# Side-chain replacements in an antibody against an AsnC family regulator

A tyrosine projects from a helix of the target, an AsnC family transcriptional regulator from Rhodobacterales, beside a lysine and a pair of glutamates. An antibody Fv was varied against this surface. All structures and effects on binding came from prediction, not from laboratory measurement.

Target sequence: MSTCVFVQIRCKPGTTYKVAEEIALREIHSELYSTSGNFDLLMKLYIPSGEDVGKYINDELLQIEGIERSLTTMTYKVF

Starting design: VH: QVQLQQSGAEVKKPGESLKISCEASGYTLTSLWIGWVRQMPGKGLEWMGIIDINRSRIRYSPPFQGQVTITADRSITTAYLEWSSLKASDTAMYYCARVGGYESEDDESPWGQGTLVTVSS VL: DIQMTQSPDSLAVSLGERATINCESSQTVSFEGTDIEFLAWYQQKPGQPPKLLISWASIRASGVPDRFSGSGSGTSFTLTISSLQAEDVAVYYCQQMFTSKRTFGQGTRLEIK

Predicted structure:
Amino acid sequence: MSTCVFVQIRCKPGTTYKVAEEIALREIHSELYSTSGNFDLLMKLYIPSGEDVGKYINDELLQIEGIERSLTTMTYKVF
Amino acid sequence: QVQLQQSGAEVKKPGESLKISCEASGYTLTSLWIGWVRQMPGKGLEWMGIIDINRSRIRYSPPFQGQVTITADRSITTAYLEWSSLKASDTAMYYCARVGGYESEDDESPWGQGTLVTVSS
Amino acid sequence: DIQMTQSPDSLAVSLGERATINCESSQTVSFEGTDIEFLAWYQQKPGQPPKLLISWASIRASGVPDRFSGSGSGTSFTLTISSLQAEDVAVYYCQQMFTSKRTFGQGTRLEIK
């Protein structure tokens, strides 16, 4: 079963359009939002069963040029 | 500066196989997305699909899924469009185009010169 | 799939006059909360590959003359040529870049009246 995570993404200045386009091309996300504050984008995605979350994010997201940093929030069982 | 060079025009008969190429030059990237576009005679542009050459990740437009095969050779930064059995309806101009990738400072979206494929008895 | 519909299919405009081409998508081509519109315009002159004119609905590509402008949001977009020149005779296409399917409109043929 897949793991639902949320990733906040900070882009290098002037790169948010191209980062969003690359995310769209890779079809990594289930939802993507523009946000204000310390981050530029908020992404919801599902990590495939059997994948390490950290490795998956590094391999699929953090290799995109223009991403400065990210913060991943894991989800737990619903209460 | 990114450049896309396509293979030359092809004249084929129905049922023959064909593989045409699009070679990218002028940069080094962690991702290089090459899309393929069909233009039938007198018709508009149709997006066929796209490949990340470096990761061999492929996305087809639904009408082309199972109709053609998009592949790449990372060692020579080349994308390919391949038919196992051509039909007369495959007669068209085929373009490749670079999409995405942030590494370049230019805002251009370069296209190859086109490969004319003619399939007739 | 996101369908892209252009109007008109063709038009004829006198030199120096304004040409307007519309593009409508079957659904919005932006992520929620953004004003980034994943819509591009291309020009294709006879015997040539397409050339990018406008990206993100309104941003002119490098080297594109000021007479070309793009506008719109949501599902409705417009390409405007403010003063038609002879070299602008071409077919114009919109394209959504929101999904990997990157669908084109059917094209609009622009001619001189």

Numbering is sequential along each chain. Antibody residues are labelled heavy or light, and unlabelled residues belong to the target. Initially, the light chain gathered around Y17, heavy W33 lay against L25 and R26, and arginines from both chains paired with E21, E27 and E60. Each variant was made from, and compared with, the best design so far.

## 1. Heavy Y102R and D106K

Heavy Y102R and D106K, both in CDR-H3, were predicted to strengthen binding and were kept. The tyrosine had rested on T15, K18, E65 and G66, whereas the arginine formed a salt bridge with E21. Heavy position 106 lost its marginal contact with K18. Added positive charge plausibly suited the acidic helix face, although neither replacement was tested alone.

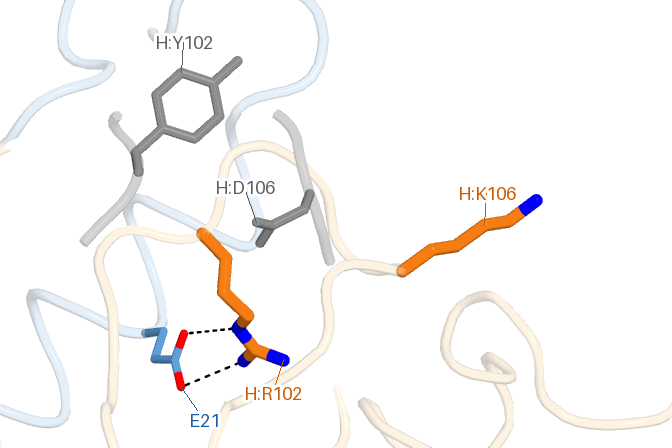
Heavy Y102R and D106K near E21, with old side chains in gray, new ones in orange and target residues in blue. These views use one predicted model apiece and draw its polar contacts as dashes; the discussion ignores those that don't recur across predictions.

## 2. Heavy G100V and light T34D

The variant carrying heavy G100V and light T34D came out behind in the prediction. The valine only grazed L25, while the aspartate turned packing against S34 into a hydrogen bond. That bond may not have repaid the packing lost elsewhere, on Y17, A24 and Y33.

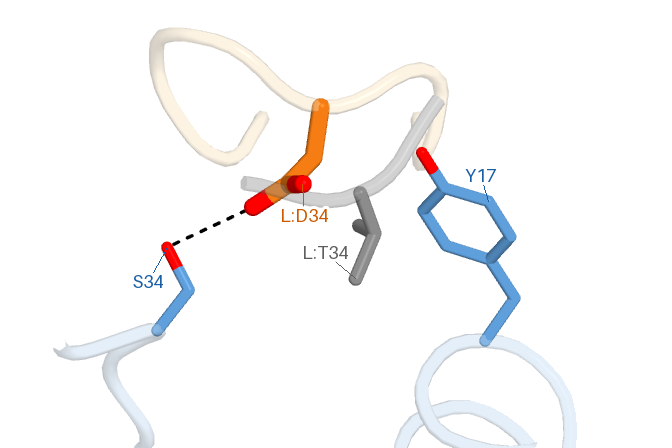
Light T34D with Y17 and S34.

## 3. Heavy G100K, light F31S and W56L

Together, heavy G100K, light F31S and light W56L were predicted to weaken binding greatly. No reliable pose emerged, so new contacts could not be read. Light F31 had covered A24, H29 and L32, and light W56 had covered Y17 and E21. Losing both aromatics was a plausible cause, as was crowding by the lysine.

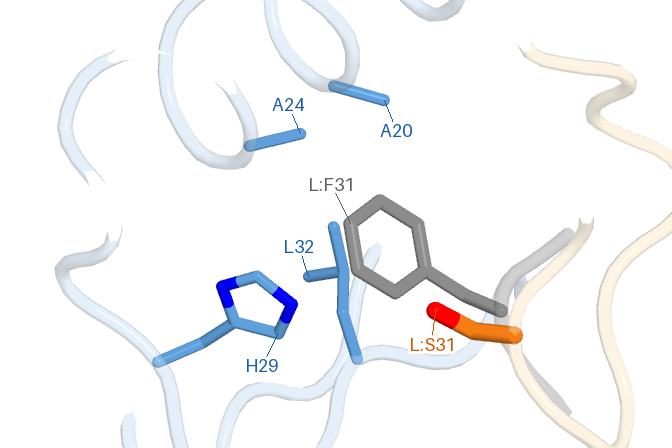
Light F31S with A20, A24, H29 and L32.

## 4. Heavy E103G and light I36L

With heavy E103G and light I36L, predicted binding weakened. The glutamate had held no stable contact, and the glycine merely brushed K18. The leucine sat against Y17 as the isoleucine had. Light F31 lost A24, but the contacts offered little further explanation.

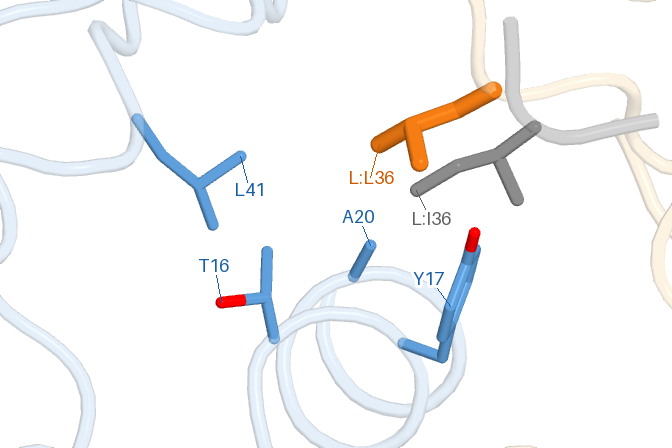
Light I36L with T16, Y17, A20 and L41.

## 5. Heavy V99A

Heavy V99A alone came out ahead in the prediction and became the best design so far. Alanine preserved the packing on L25, which light R102 now joined, and the heavy G100 backbone gained a hydrogen bond to E21. The smaller side chain probably let CDR-H3 settle closer to the helix.

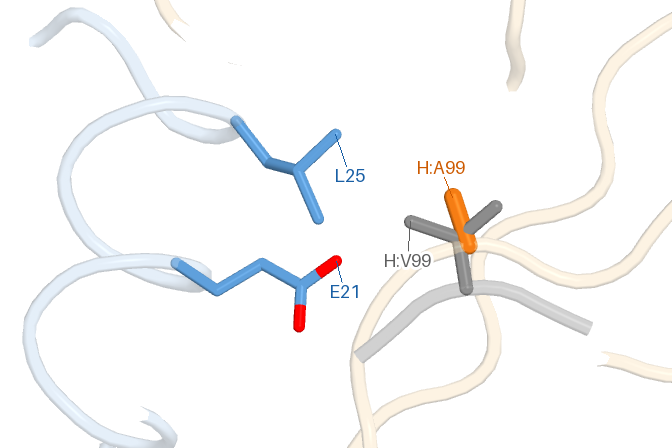
Heavy V99A with E21 and L25.

## 6. Heavy S104V and E105Y

The pair heavy S104V and E105Y was predicted to weaken binding. Valine reached Y17, where serine had made no lasting contact, but tyrosine gave up the glutamate's packing on that ring. Heavy A99 also left L25, and heavy E103 lost its salt bridge with K18, suggesting an unfavorable shift of the loop.

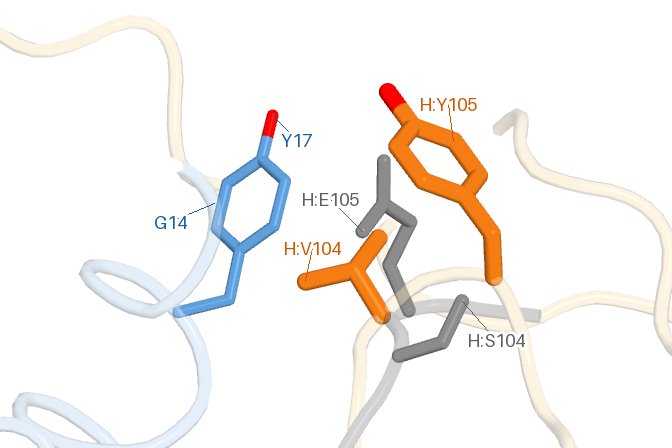
Heavy S104V and E105Y with G14 and Y17.

## 7. Heavy R102Y, E105D and light T34I

Heavy R102Y, heavy E105D and light T34I put the variant behind in the prediction. The restored tyrosine exchanged the E21 salt bridge for packing on E65 and G66. The shorter aspartate scarcely reached Y17, while the isoleucine stayed on S34. The result was consistent with a preference for arginine at heavy 102, without isolating it.

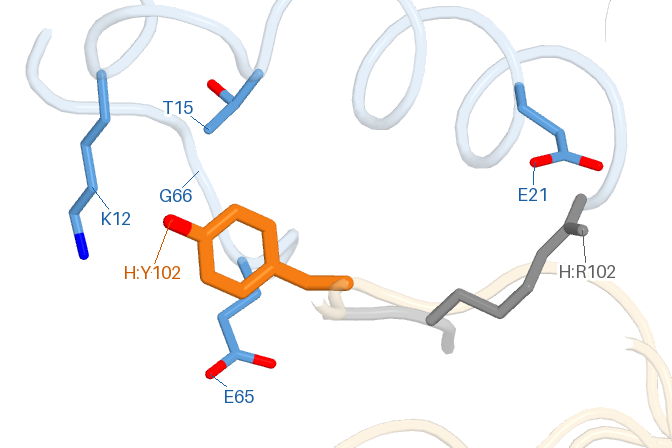
Heavy R102Y with K12, T15, E21, E65 and G66.

## 8. Light F31L and I36N

Light F31L and I36N, in CDR-L1, were predicted to weaken binding. Leucine retained L32 but not A24 or H29, and asparagine retained Y17 but not T16. Reduced nonpolar coverage apparently outweighed a new salt bridge between light K101 and E27.

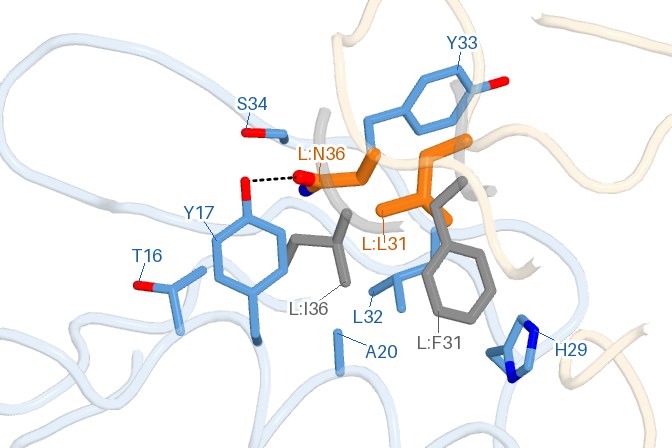
Light F31L and I36N with T16, Y17, A20, H29, L32, Y33 and S34.

## 9. Light F38V and W56M

Combining light F38V and W56M left the variant far behind in the prediction. Valine lost the phenylalanine's contacts with A20 and A24, and methionine kept Y17 but lost E21. Heavy S31 and W33 also gave up hydrogen bonds to E22. Broad rings seemed better able to cover this helix face, where alanines leave room.

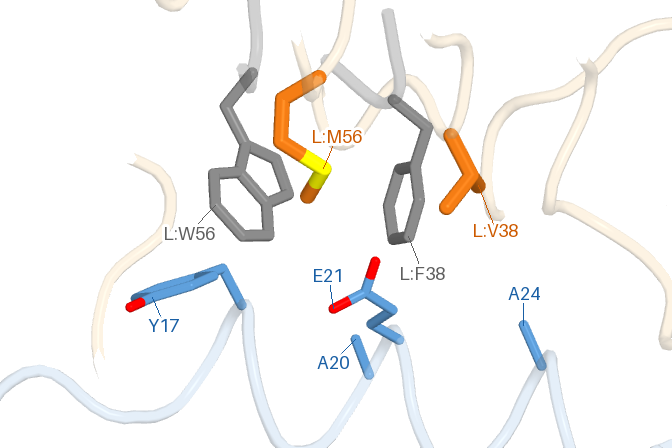
Light F38V and W56M with Y17, A20, E21 and A24.

## 10. Heavy R59N, E103Y and light R102Q

Predicted binding weakened under heavy R59N, heavy E103Y and light R102Q. These removed salt bridges to E27, K18 and E21, respectively, along with the hydrogen bond from heavy R59 to the R26 backbone. The tyrosine lay against Y17 and K18, but this packing appeared a poor substitute for paired charges.

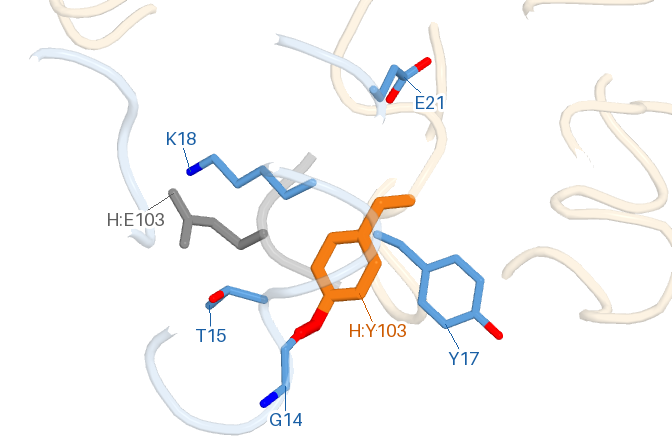
Heavy E103Y with G14, T15, Y17, K18 and E21.

## 11. Heavy L29S, S104V, E105Y and light M97R

Heavy L29S, S104V and E105Y, with light M97R, came out ahead in the prediction, and all were carried forward. Valine now nestled among T15, K18, E65 and G66, with a backbone hydrogen bond to K18. Tyrosine lay on T15 and hydrogen-bonded to the P13 backbone. Light R97 formed a salt bridge with E21, which methionine had only skimmed.

Since the same heavy 104 and 105 replacements had fallen behind in variant 6, the reversal required heavy L29S, light M97R or both. The arginine was the likelier contributor, as heavy 29 made no stable target contact with either side chain.

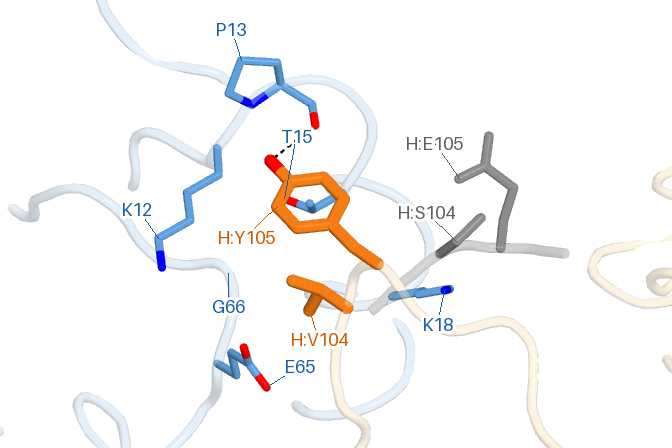
Heavy S104V and E105Y with K12, P13, T15, K18, E65 and G66.

## 12. Heavy T30K, S109D and light E32K

The replacements heavy T30K, heavy S109D and light E32K were predicted to strengthen binding and were retained. Heavy 30 shifted from grazing Q63 to grazing L62, heavy 109 still lacked a stable contact, and light 32 remained marginal to L32 and Y33. Heavy R102 gained packing on K18, but the contacts did not clearly explain the improvement.

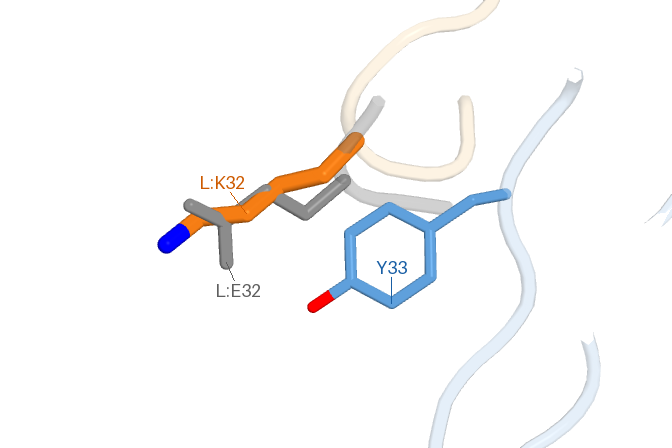
Light E32K with Y33.

## 13. Heavy G100F

On its own, heavy G100F was predicted to weaken binding sharply. The ring pressed against K18, E21, E22 and L25, where glycine had hardly touched the helix. However, heavy A99 lost L25 and heavy G101 lost its backbone hydrogen bond to E22. The added bulk probably displaced the neighboring loop residues.

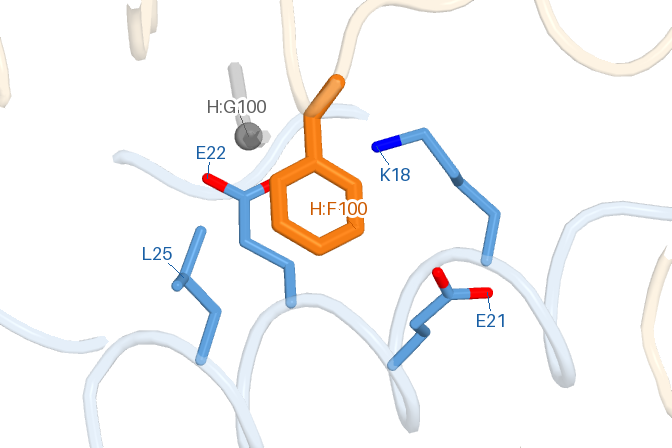
Heavy G100F with K18, E21, E22 and L25.

## 14. Heavy S31G, W33Q and light W56K

A variant with heavy S31G, heavy W33Q and light W56K fell far behind in the prediction and yielded no dependable pose. The serine had hydrogen-bonded to R26 and the Q63 backbone. Heavy W33 had covered L25 and R26, and light W56 had spanned Y17, K18 and E21. Support was thus probably lost from both chains at once.

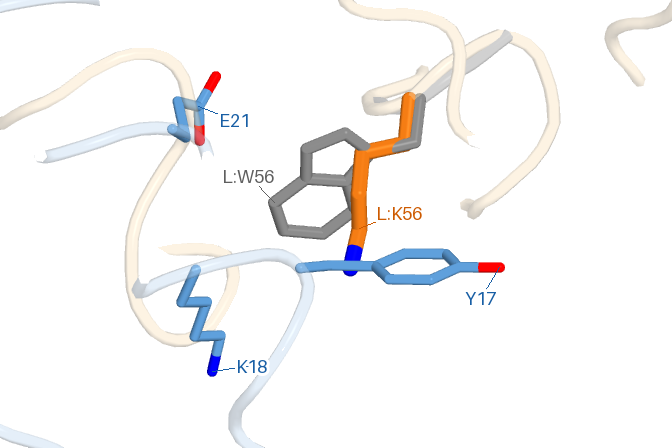
Light W56K, laid onto the earlier design's pose, with Y17, K18 and E21.

## 15. Heavy G100R, Y105L, light I36P and F38Y

Heavy G100R and Y105L, alongside light I36P and F38Y, were predicted to weaken binding severely. Arginine brushed E21 and E22 without forming a salt bridge, and leucine, lacking a hydroxyl, lost the bond to P13. Proline stayed on Y17, while the new tyrosine traded A20 packing for a hydrogen bond to the Y17 backbone. Crowding at heavy 100 may again have contributed.

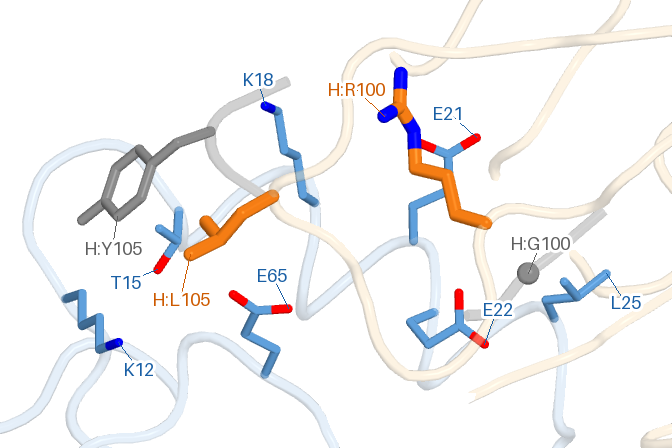
Heavy G100R and Y105L with K12, T15, K18, E21, E22, L25 and E65.

## 16. Heavy R102P

The single replacement heavy R102P came out far behind in the prediction. Arginine had supplied an E21 salt bridge, K18 packing and a backbone hydrogen bond to E22, whereas proline only rested on E65. Heavy V104 and Y105 lost hydrogen bonds to E65 and P13. Proline has neither charge nor a backbone NH, and probably also distorted the loop.

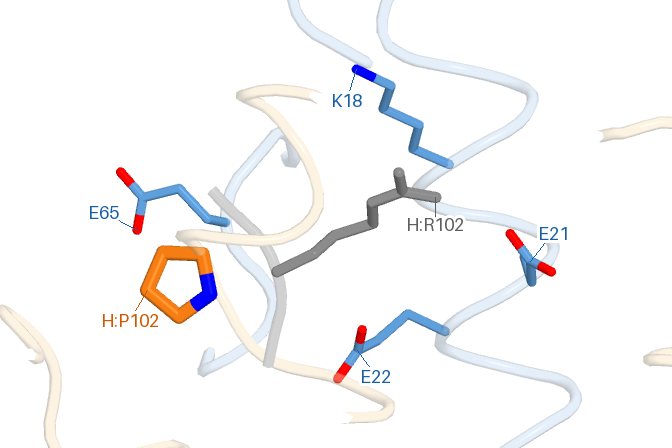
Heavy R102P with K18, E21, E22 and E65.

## 17. Heavy R55H and light G33L

Heavy R55H with light G33L left predicted binding essentially unchanged and was not adopted. Histidine forfeited the arginine's E60 salt bridge and hydrogen bond to the D59 backbone. Leucine added packing on Y33, and heavy R57 gained a hydrogen bond to Q63, so gains and losses may have cancelled.

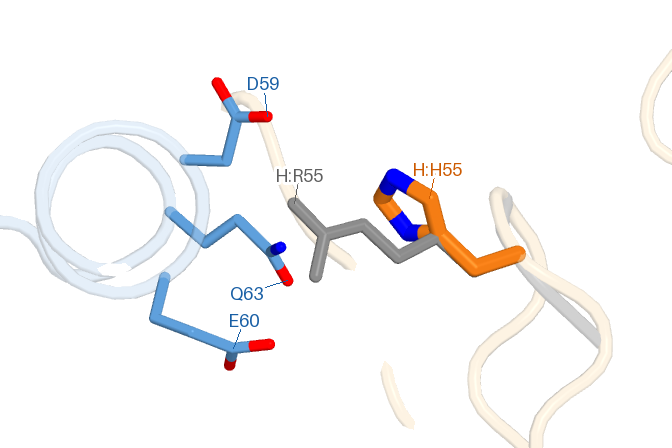
Heavy R55H with D59, E60 and Q63.

## The final design and what the target favors

Variant 12 was the best overall, far ahead of the start in the prediction and with a confidently modelled interface. It carried heavy L29S, T30K, V99A, Y102R, S104V, E105Y, D106K and S109D, with light E32K and M97R.

Final design: VH: QVQLQQSGAEVKKPGESLKISCEASGYTSKSLWIGWVRQMPGKGLEWMGIIDINRSRIRYSPPFQGQVTITADRSITTAYLEWSSLKASDTAMYYCARAGGREVYKDEDPWGQGTLVTVSS VL: DIQMTQSPDSLAVSLGERATINCESSQTVSFKGTDIEFLAWYQQKPGQPPKLLISWASIRASGVPDRFSGSGSGTSFTLTISSLQAEDVAVYYCQQRFTSKRTFGQGTRLEIK

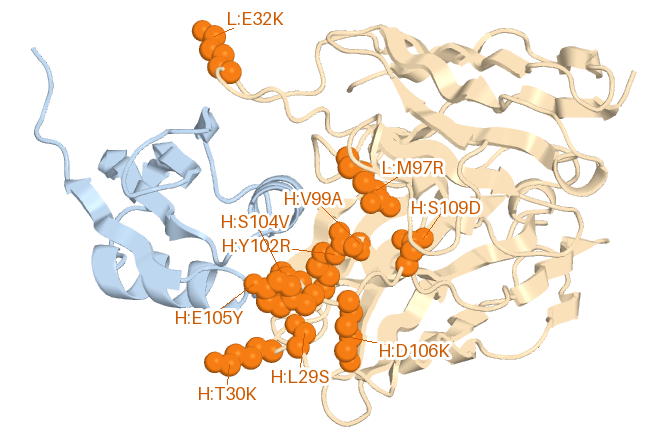
The final complex, with the target in pale blue, the binder in pale orange and side chains that differ from the start as orange spheres.

The predictions favored aromatic cover of the helix running from Y17 to R26, supplied by light F31, F38 and W56 and heavy W33, although these were only ever replaced in combination. They also favored arginines facing the glutamates, with heavy R102 and light R97 at E21 and heavy R59 at E27. The pairing of heavy R55 with E60 seemed more negotiable.

Within CDR-H3, the preference was for small residues beside L25, namely alanine at heavy 99 and glycine at heavy 100. Heavy V104 and Y105 suited the loops around T15 and E65, but only alongside heavy S29 and light R97. The predictions argued against any of the larger side chains tried at heavy 100, proline at heavy 102, shrinking the aromatics, and exchanging several salt bridges for neutral contacts.